# Editing a two-strand interface on a molybdenum cofactor biosynthesis protein F domain

The target is the N-terminal domain of a molybdenum cofactor biosynthesis protein F from Cellulomonas, and the binder is a designed miniprotein of 64 residues. Every structure and every binding effect described here was computed, not measured, and any of them could be mistaken.

Target sequence: MASPLTAPTALELAELGLDAQVGDEPWVRTVTFDAAGVASVELTWDEIAGSVHVVWRDAAGTVIVEITRESVDTVSVSSHHDGFLVAIACSSEQLGGAFTASITSTGVQIKDTLLRR

Starting design: DDDDDDDDEKVIVIFTQVGNYLIIIVEYYGDDDEVYVYIFPINPNLRIRYYTNEEKFPRIELVQ

Predicted complex (target, then binder):
Amino acid sequence: MASPLTAPTALELAELGLDAQVGDEPWVRTVTFDAAGVASVELTWDEIAGSVHVVWRDAAGTVIVEITRESVDTVSVSSHHDGFLVAIACSSEQLGGAFTASITSTGVQIKDTLLRR
Amino acid sequence: DDDDDDDDEKVIVIFTQVGNYLIIIVEYYGDDDEVYVYIFPINPNLRIRYYTNEEKFPRIELVQ
């Protein structure tokens, strides 16, 4: 029995001026964030698999960093300065943690905090 | 847990870009605190893959 991932609704994304593209399945969504011509971040989540994939590209479109997280409980997107903050919460019996991506006019910063027991 | 050698550990991984360089900072907090700084020139033939392995450790891979 799968616990579905909690993700932003289409309405919440629209209120932020964001568009989610539907993937091969209706529960797979992709949102692209632009950092004022200096970078882009492509966020894809699969609500049934409970997985998230993040691709960070520089201004020329070169993939710099590719990130995969499993066992994701929550994906959230909010306004942050002149851009966006993406927050991804993951938990298990022995690992707590929070992953954030800040996408603003100054660029992209990604921070992953892991609490291992 | 009174006599257990298992200590809580905190790992923070920060990715940021300065100019044409990717900066990765890895901070370990536990028995010994350690900080590692990696600086990579951004290059179309090199990407960083980041994931958590089966033992729930963060892994950073260089893919060429």

The site poses a mixed chemical problem. Two stretches of target strand, one around Ile64 to Arg69 and the other around Ile110 to Arg116, present backbone groups that need hydrogen-bonding partners. Between and beside them lie apolar side chains (Trp56, Val65, Ile67, Leu114), but charges are scattered among these: Glu66 and Asp112 are acidic, while Lys111, Arg116 and Arg117 are basic. A binder must therefore satisfy the backbone, cover the greasy patches and answer the charges, all on one small surface.

In the starting design, the binder's first strand lay along the target's 110 to 116 stretch and its fourth strand along the 64 to 68 stretch, each joined to it by backbone hydrogen bonds. Each candidate below was compared with the best design so far, called the template. At the outset, the template was the starting design.

## 1. Tyrosine in place of Phe57

Phe57 sat on the binder's fifth strand, where its ring lay against the target's Arg116. The edit kept the ring and added a hydroxyl group. The tyrosine mutant should, by prediction, bind the target just as the template did, so the template stayed as it was.

Tyr57 still rested on Arg116, and the binder's Val11 gained a contact with the target's Leu114. The likely reason for the even result is that the aromatic surface facing the arginine was preserved.

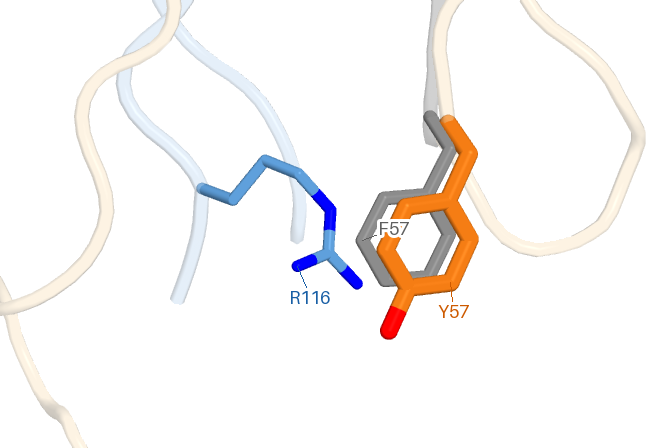
Tyrosine in place of the binder's Phe57, with the target's Arg116; the old side chain is gray, the new one orange and the target's residues blue. Here and below, any dashes link polar atoms that lie close in one sampled model; some don't hold up in repeat predictions, and the text doesn't count them.

## 2. Glycine in place of Lys56

Lys56, next door on the fifth strand, laid its long side chain against the target's Leu95. Glycine removed that side chain altogether. In the glycine variant, the binder's predicted hold on the target was unchanged, and the template was kept.

Only a slight contact with Leu95 remained, and the binder's Leu22 also lost its contact with the target's Ile64. The lysine side chain probably contributed little to predicted binding here.

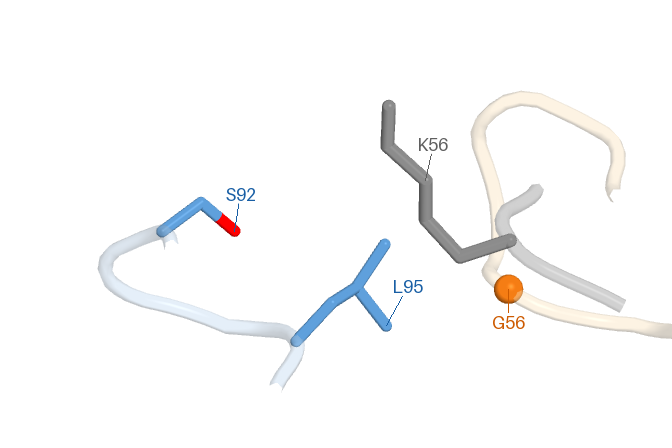
Glycine in place of the binder's Lys56, with the target's Ser92 and Leu95.

## 3. Lysine in place of Ile12, aspartate in place of Ile14

Both isoleucines belonged to the binder's first strand. Ile12 covered part of the target's Lys111, and Ile14 lay against the target's Gln109. The paired edits were expected to weaken binding greatly, and the template did not change.

Lys12 moved its contact to the target's Thr113, while Asp14 formed a hydrogen bond with Gln109 and touched Lys111. Elsewhere, the binder's Lys10, Leu22 and Lys56 lost contacts with the target's Leu115, Ile64 and Leu95, although Phe57 gained Leu95 and Leu114. Replacing two apolar side chains with charged ones may have cost more than the new polar contacts returned, but the pair does not show which edit did the harm.

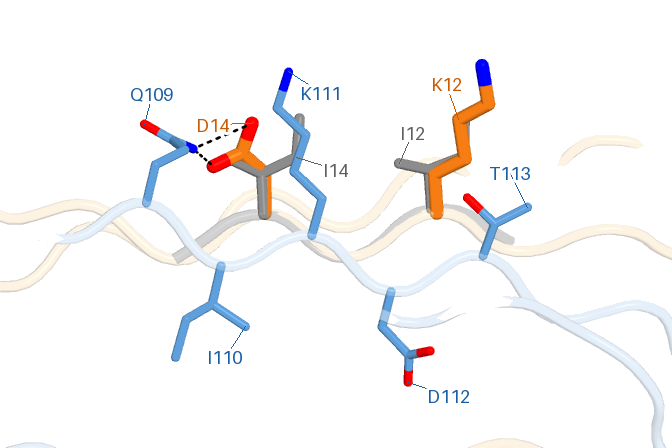
Lysine in place of Ile12 and aspartate in place of Ile14 on the binder, with the target's Gln109, Ile110, Lys111, Asp112 and Thr113.

## 4. Leucine in place of Lys10, threonine in place of Ile14

Lys10, on the first strand, lay along the target's Leu115; Ile14 again started from its contact with Gln109. Per the model, binding after these two edits, relative to the template, moved clearly upward. The candidate became the new template, carrying Leu10 and Thr14 forward.

The new side chains themselves made only light contact, Leu10 with the target's Thr113 and Leu114, and Thr14 with Ile110 and Lys111. Other binder residues shifted: Val11 now met Leu114, Phe15 met Ile67 and Pro44 met Thr62, while Arg47 lost Val63 and Ile48 lost a backbone hydrogen bond with Ile64. These contacts do not plainly explain the gain, and neither edit can claim it alone.

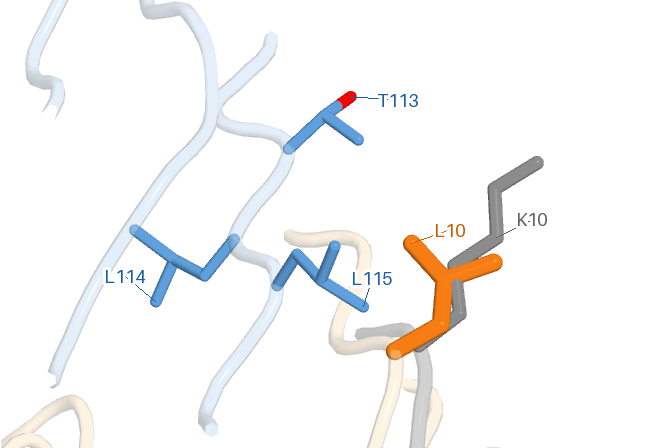
Leucine in place of the binder's Lys10, with the target's Thr113, Leu114 and Leu115.

## 5. Serine in place of Tyr50

Tyr50 stood in the middle of the binder's fourth strand. Its backbone was hydrogen-bonded to the target's Glu66 and Thr68, and the residue also lay against Ile67 and Asp112 and formed a further hydrogen bond with Asp112. The serine variant was set against the template, and its predicted binding to the target was found to be far inferior. The template was retained.

Ser50 kept the backbone hydrogen bonds and the contact with Ile67, but both contacts with Asp112 disappeared. The binder's Val11, Leu22 and Pro44 also lost contacts, whereas Thr14, Phe15 and Thr16 gained some. Serine is probably too small to replace what the large, polar-tipped aromatic ring supplied.

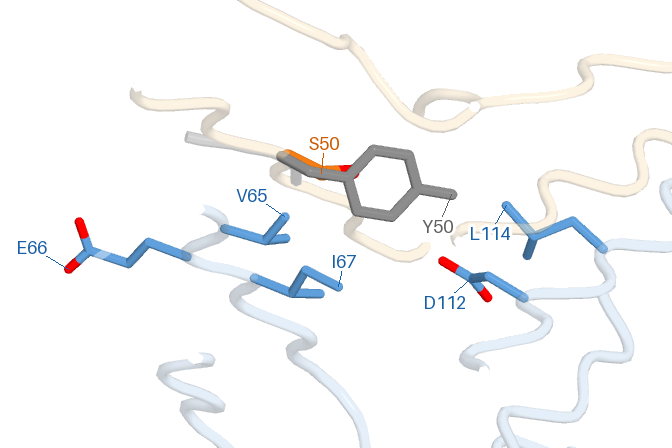
Serine in place of the binder's Tyr50, with the target's Val65, Glu66, Ile67, Asp112 and Leu114.

## 6. Glutamine in place of Arg49

Arg49, also on the fourth strand, formed a salt bridge with the target's Glu66. Glutamine is still polar but has no charge. Predicted binding with glutamine held level, and the template was unaltered.

Gln49 merely grazed Glu66, and the salt bridge was gone. The binder's Arg47 also paired with Glu66 in the template, which may be why losing one of the two positive charges appeared to cost nothing.

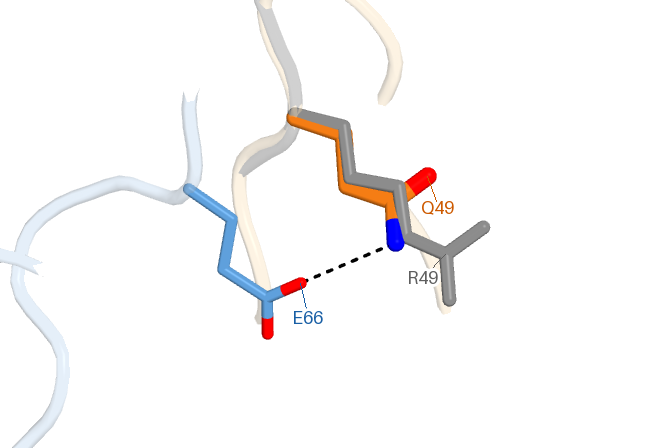
Glutamine in place of the binder's Arg49, with the target's Glu66.

## 7. Isoleucine in place of Val11, glutamine in place of Lys56

Val11, on the first strand, was bound through its backbone to the target's Leu114 and covered that leucine's side chain. Lys56 in this template touched the target's Gln94 and Leu95, and its backbone was hydrogen-bonded to Arg116. The double mutant should, by prediction, bind the target as well as the template did and no better; the template stood.

Ile11 kept its hold on Leu114 and reached Arg116 as well. Gln56 touched Leu95 and Arg116 and retained the backbone hydrogen bond, but gave up Gln94. Isoleucine is only slightly larger than valine and equally apolar, which fits the even result, although two edits together could hide opposing effects.

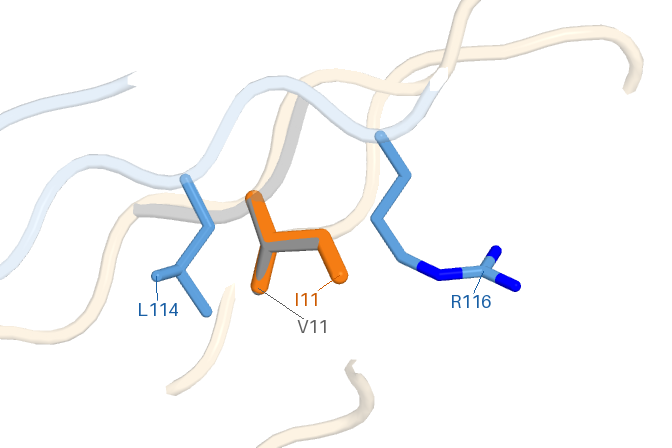
Isoleucine in place of the binder's Val11, with the target's Leu114 and Arg116.

## 8. Valine in place of Thr52

Thr52, near the end of the fourth strand, made only light contact with the target's Thr68, Arg69, Leu95 and Leu114. Valine is close to threonine in size but lacks its hydroxyl group. In the valine variant, the binder's predicted hold on the target was stronger, and Val52 joined Leu10 and Thr14 in the new template.

Val52 settled firmly against Arg69 and Leu114. An apolar side chain probably suits the neighborhood of Leu114 better than one carrying a hydroxyl.

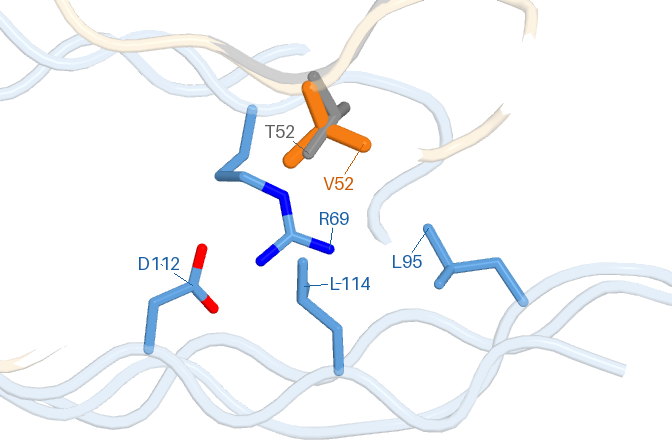
Valine in place of the binder's Thr52, with the target's Arg69, Leu95, Asp112 and Leu114.

## 9. Serine in place of Ile12

Ile12 still covered the target's Lys111 from the first strand. Serine is smaller and polar. This edit was expected to weaken binding, a plain loss, and the template was left alone.

Ser12 brushed Lys111, Asp112 and Thr113 without settling on any of them. Around it, the binder's Val11 lost Leu114 and Arg116, and Phe15 exchanged Ile67 for Trp56; Leu10 gained Leu115, and Ile48 gained a backbone hydrogen bond with Ile64. The loss of apolar bulk over the lysine is a likely cause.

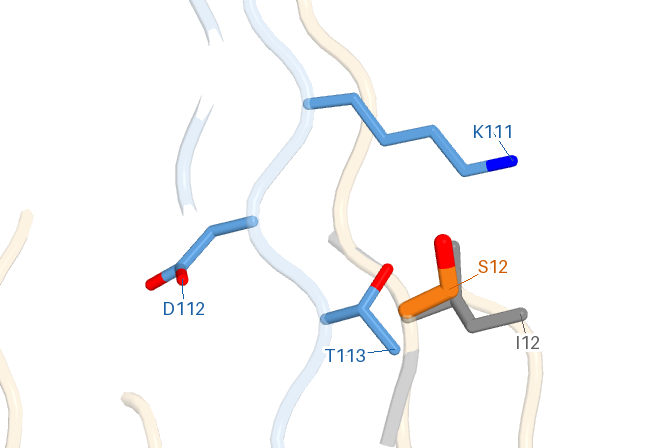
Serine in place of the binder's Ile12, with the target's Lys111, Asp112 and Thr113.

## 10. Serine in place of Asp8

Asp8 closed the acidic run at the start of the binder, in a loop beside the target's Leu115 and Arg117. Per the model, binding after the serine edit, relative to the template, moved neither up nor down. The template was not replaced.

Ser8 had only faint contact with Leu115, Arg116 and Arg117. Seven aspartates still preceded it, so the segment stayed strongly acidic, and the loss of one charge may have mattered little.

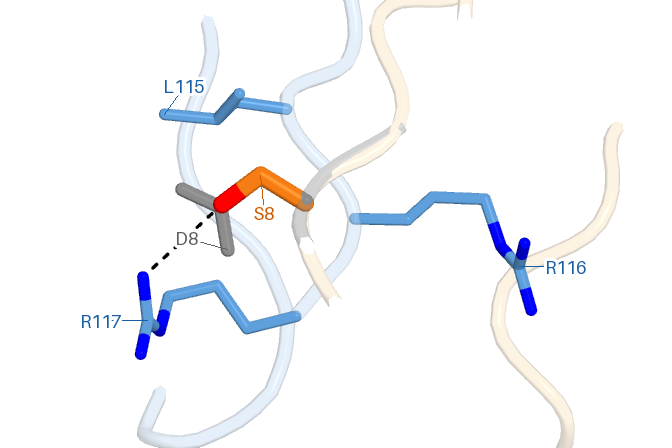
Serine in place of the binder's Asp8, with the target's Leu115, Arg116 and Arg117.

## 11. Alanine in place of Val11, lysine in place of Arg49

In this template, Val11 covered the target's Leu114 and Arg116 in addition to its backbone hydrogen bond with Leu114, while Arg49 held its salt bridge with Glu66. The double mutant was set against the template, and its predicted binding was found to be far inferior; the template remained.

Ala11 kept the backbone hydrogen bond but lost both side-chain contacts, and Lys49 only skimmed Glu66. Phe15 again moved from Ile67 to Trp56. Since glutamine at position 49 had appeared harmless, suspicion falls on the shortened side chain at position 11, but lysine at 49 was never tested alone.

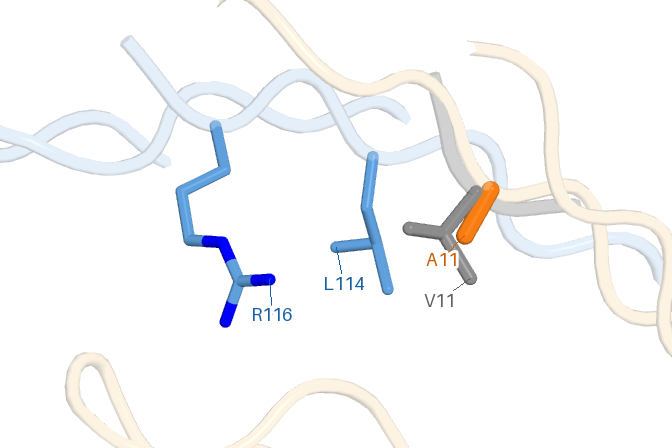
Alanine in place of the binder's Val11, with the target's Leu114 and Arg116.

## 12. Valine in place of Ile12

The edit returned to Ile12 and its contact with the target's Lys111, this time trimming the side chain slightly while keeping it apolar. Predicted binding with valine held, and the template was unchanged.

Val12 still lay against Lys111, and the binder's Thr14 now touched that lysine too. Enough apolar surface seems to have remained.

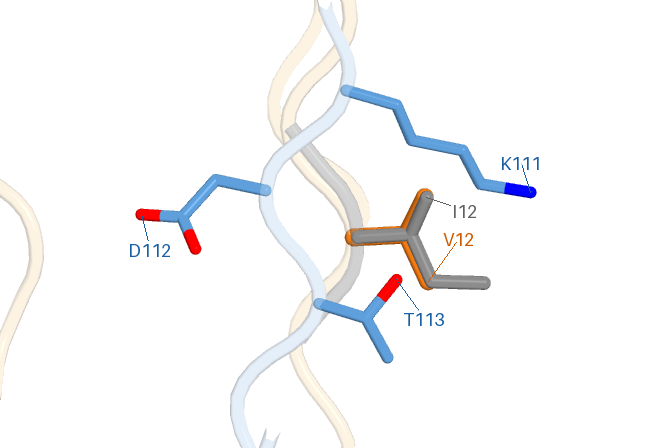
Valine in place of the binder's Ile12, with the target's Lys111, Asp112 and Thr113.

## 13. Threonine in place of Asn43, glutamate in place of Tyr51

Both residues were marginal to the interface: Asn43, in a loop, grazed the target's Thr62, and Tyr51, on the fourth strand, grazed Thr68. The double mutant should, by prediction, bind the target less avidly than the template, which was therefore kept.

Thr43 had no lasting contact with the target, and Glu51 still made only a light one with Thr68. Farther off, Leu22 lost Ile64, Ile42 lost Thr62 and Phe15 traded Ile67 for Trp56. The direct contacts do not account for the loss, and the two edits cannot be separated.

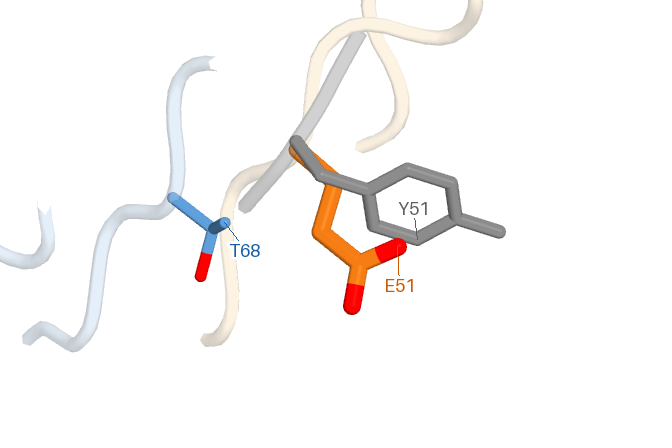
Glutamate in place of the binder's Tyr51, with the target's Thr68.

## 14. Phenylalanine in place of Leu10, tryptophan in place of Val13

Leu10 had light contact with the target's Thr113 and Leu114; Val13 was joined through its backbone to Asp112. Both edits added aromatic bulk to the first strand. In this variant, the binder's predicted hold on the target was much weaker, and the template was retained.

Phe10 pressed against Thr113, and Trp13 kept the backbone hydrogen bond. However, Glu9 lost its salt bridge with Arg116, Val11 lost its contact with the same arginine, and Phe15 lost Ile67. The added bulk may have disturbed the strand's fit, though either edit could be responsible.

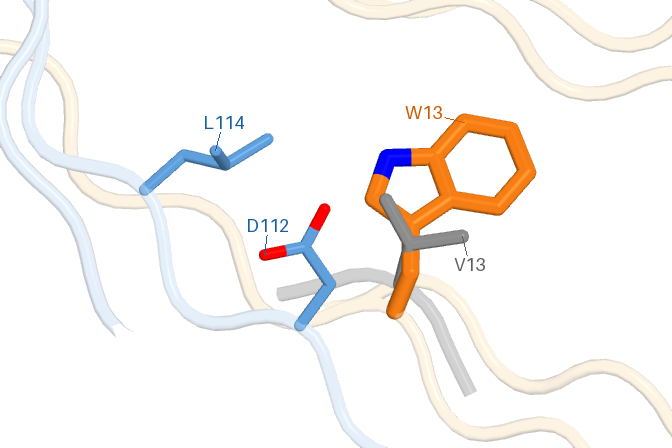
Tryptophan in place of the binder's Val13, with the target's Asp112 and Leu114.

## 15. Arginine in place of Lys56

Lys56 now touched the target's Gln94, Leu95 and Arg116, with its backbone hydrogen-bonded to Arg116. Arginine kept the positive charge. The edit was expected to leave binding as it was, and the template stayed.

Arg56 preserved those contacts and added side-chain hydrogen bonds to the backbone of Gln94 and Arg117. It also placed its charge close to that of Arg116, and this repulsion may have offset the gain.

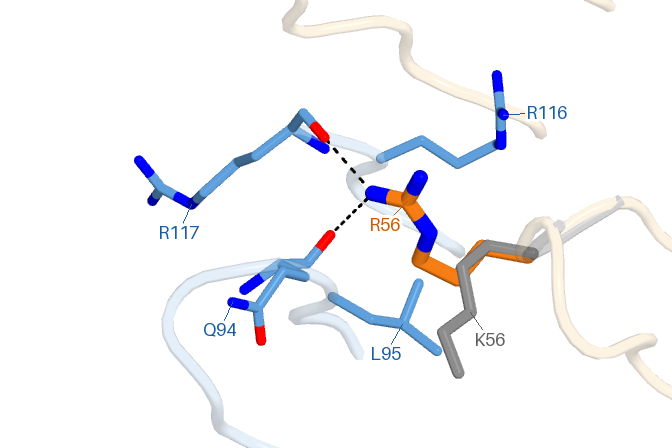
Arginine in place of the binder's Lys56, with the target's Gln94, Leu95, Arg116 and Arg117.

## 16. Tryptophan in place of Phe15

Phe15, on the first strand, filled the space against the target's Val65, Ile67 and Ile110, and its backbone was hydrogen-bonded to Ile110. Per the model, binding after the tryptophan edit, relative to the template, moved sharply downward, and the template was not replaced.

Trp15 kept the backbone hydrogen bond, Val65 and Ile110, but lost Ile67 and met Trp56 instead. The binder's Val11, Leu22 and Ile42 also lost contacts with Arg116, Ile64 and Thr62. The larger ring system probably does not fit where phenylalanine did.

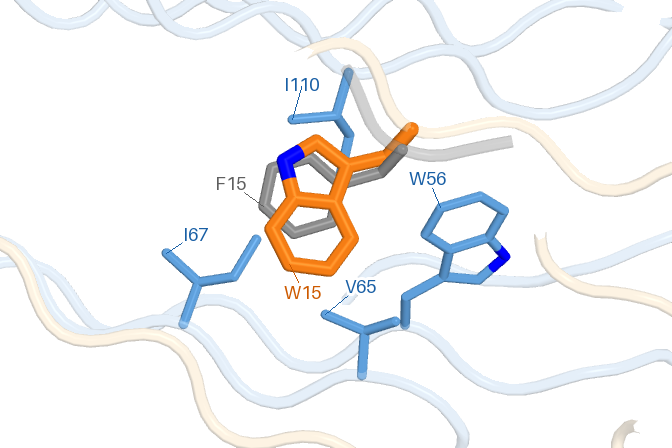
Tryptophan in place of the binder's Phe15, with the target's Trp56, Val65, Ile67 and Ile110.

## The final design

The best design overall was the template set by the Thr52 edit. It differed from the starting design by Leu10, Thr14 and Val52, and was predicted to bind better than that design.

Final design: DDDDDDDDELVIVTFTQVGNYLIIIVEYYGDDDEVYVYIFPINPNLRIRYYVNEEKFPRIELVQ

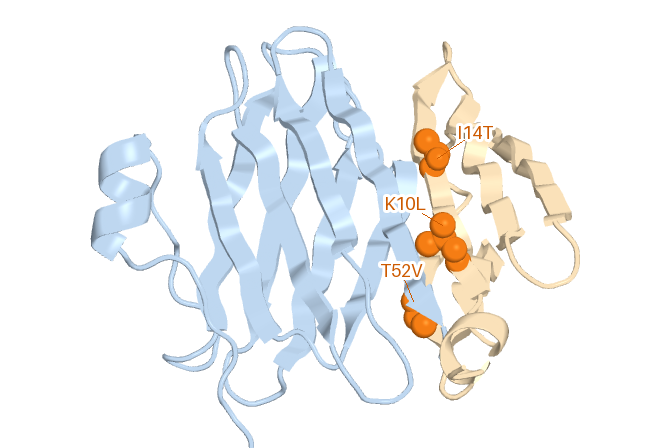
The whole final complex, with the target in pale blue, the binder in pale orange, and the side chains that differ from the start shown as orange spheres.

## What this target wants from a binder

The predictions favor a binder that pairs its strands with both target stretches and then fits its side chains closely. Backbone pairing alone was not enough: serine at position 50 and tryptophan at 15 kept their own backbone hydrogen bonds, yet both were predicted to bind far less well.

Position 15 favors phenylalanine over tryptophan against the target's Val65, Ile67 and Ile110. Position 50 favors tyrosine, which covers Ile67 and reaches Asp112, over serine. Position 12 favors a branched apolar side chain over Lys111: isoleucine and valine were predicted to be equivalent, and serine worse. Position 52 favors valine beside Arg69 and Leu114. Position 11 appears to need more than alanine over Leu114 and Arg116, although that evidence came from a double edit. Leucine at 10 and threonine at 14 are favored only as a pair.

Other positions look forgiving. At 56, lysine, glycine and arginine were predicted to be equivalent, as was glutamine when paired with isoleucine at 11. Serine at 8, glutamine at 49 and tyrosine at 57 also changed nothing in the predictions, so one lost charge at the rim need not be costly.

The predictions advise against trimming the central aromatic residues, against enlarging Phe15, and, less certainly, against placing charges at 12 and 14 or extra aromatic bulk at 10 and 13. The loss seen with the paired edits at 43 and 51 remains unexplained, and is a reminder that residues with little direct contact can still matter.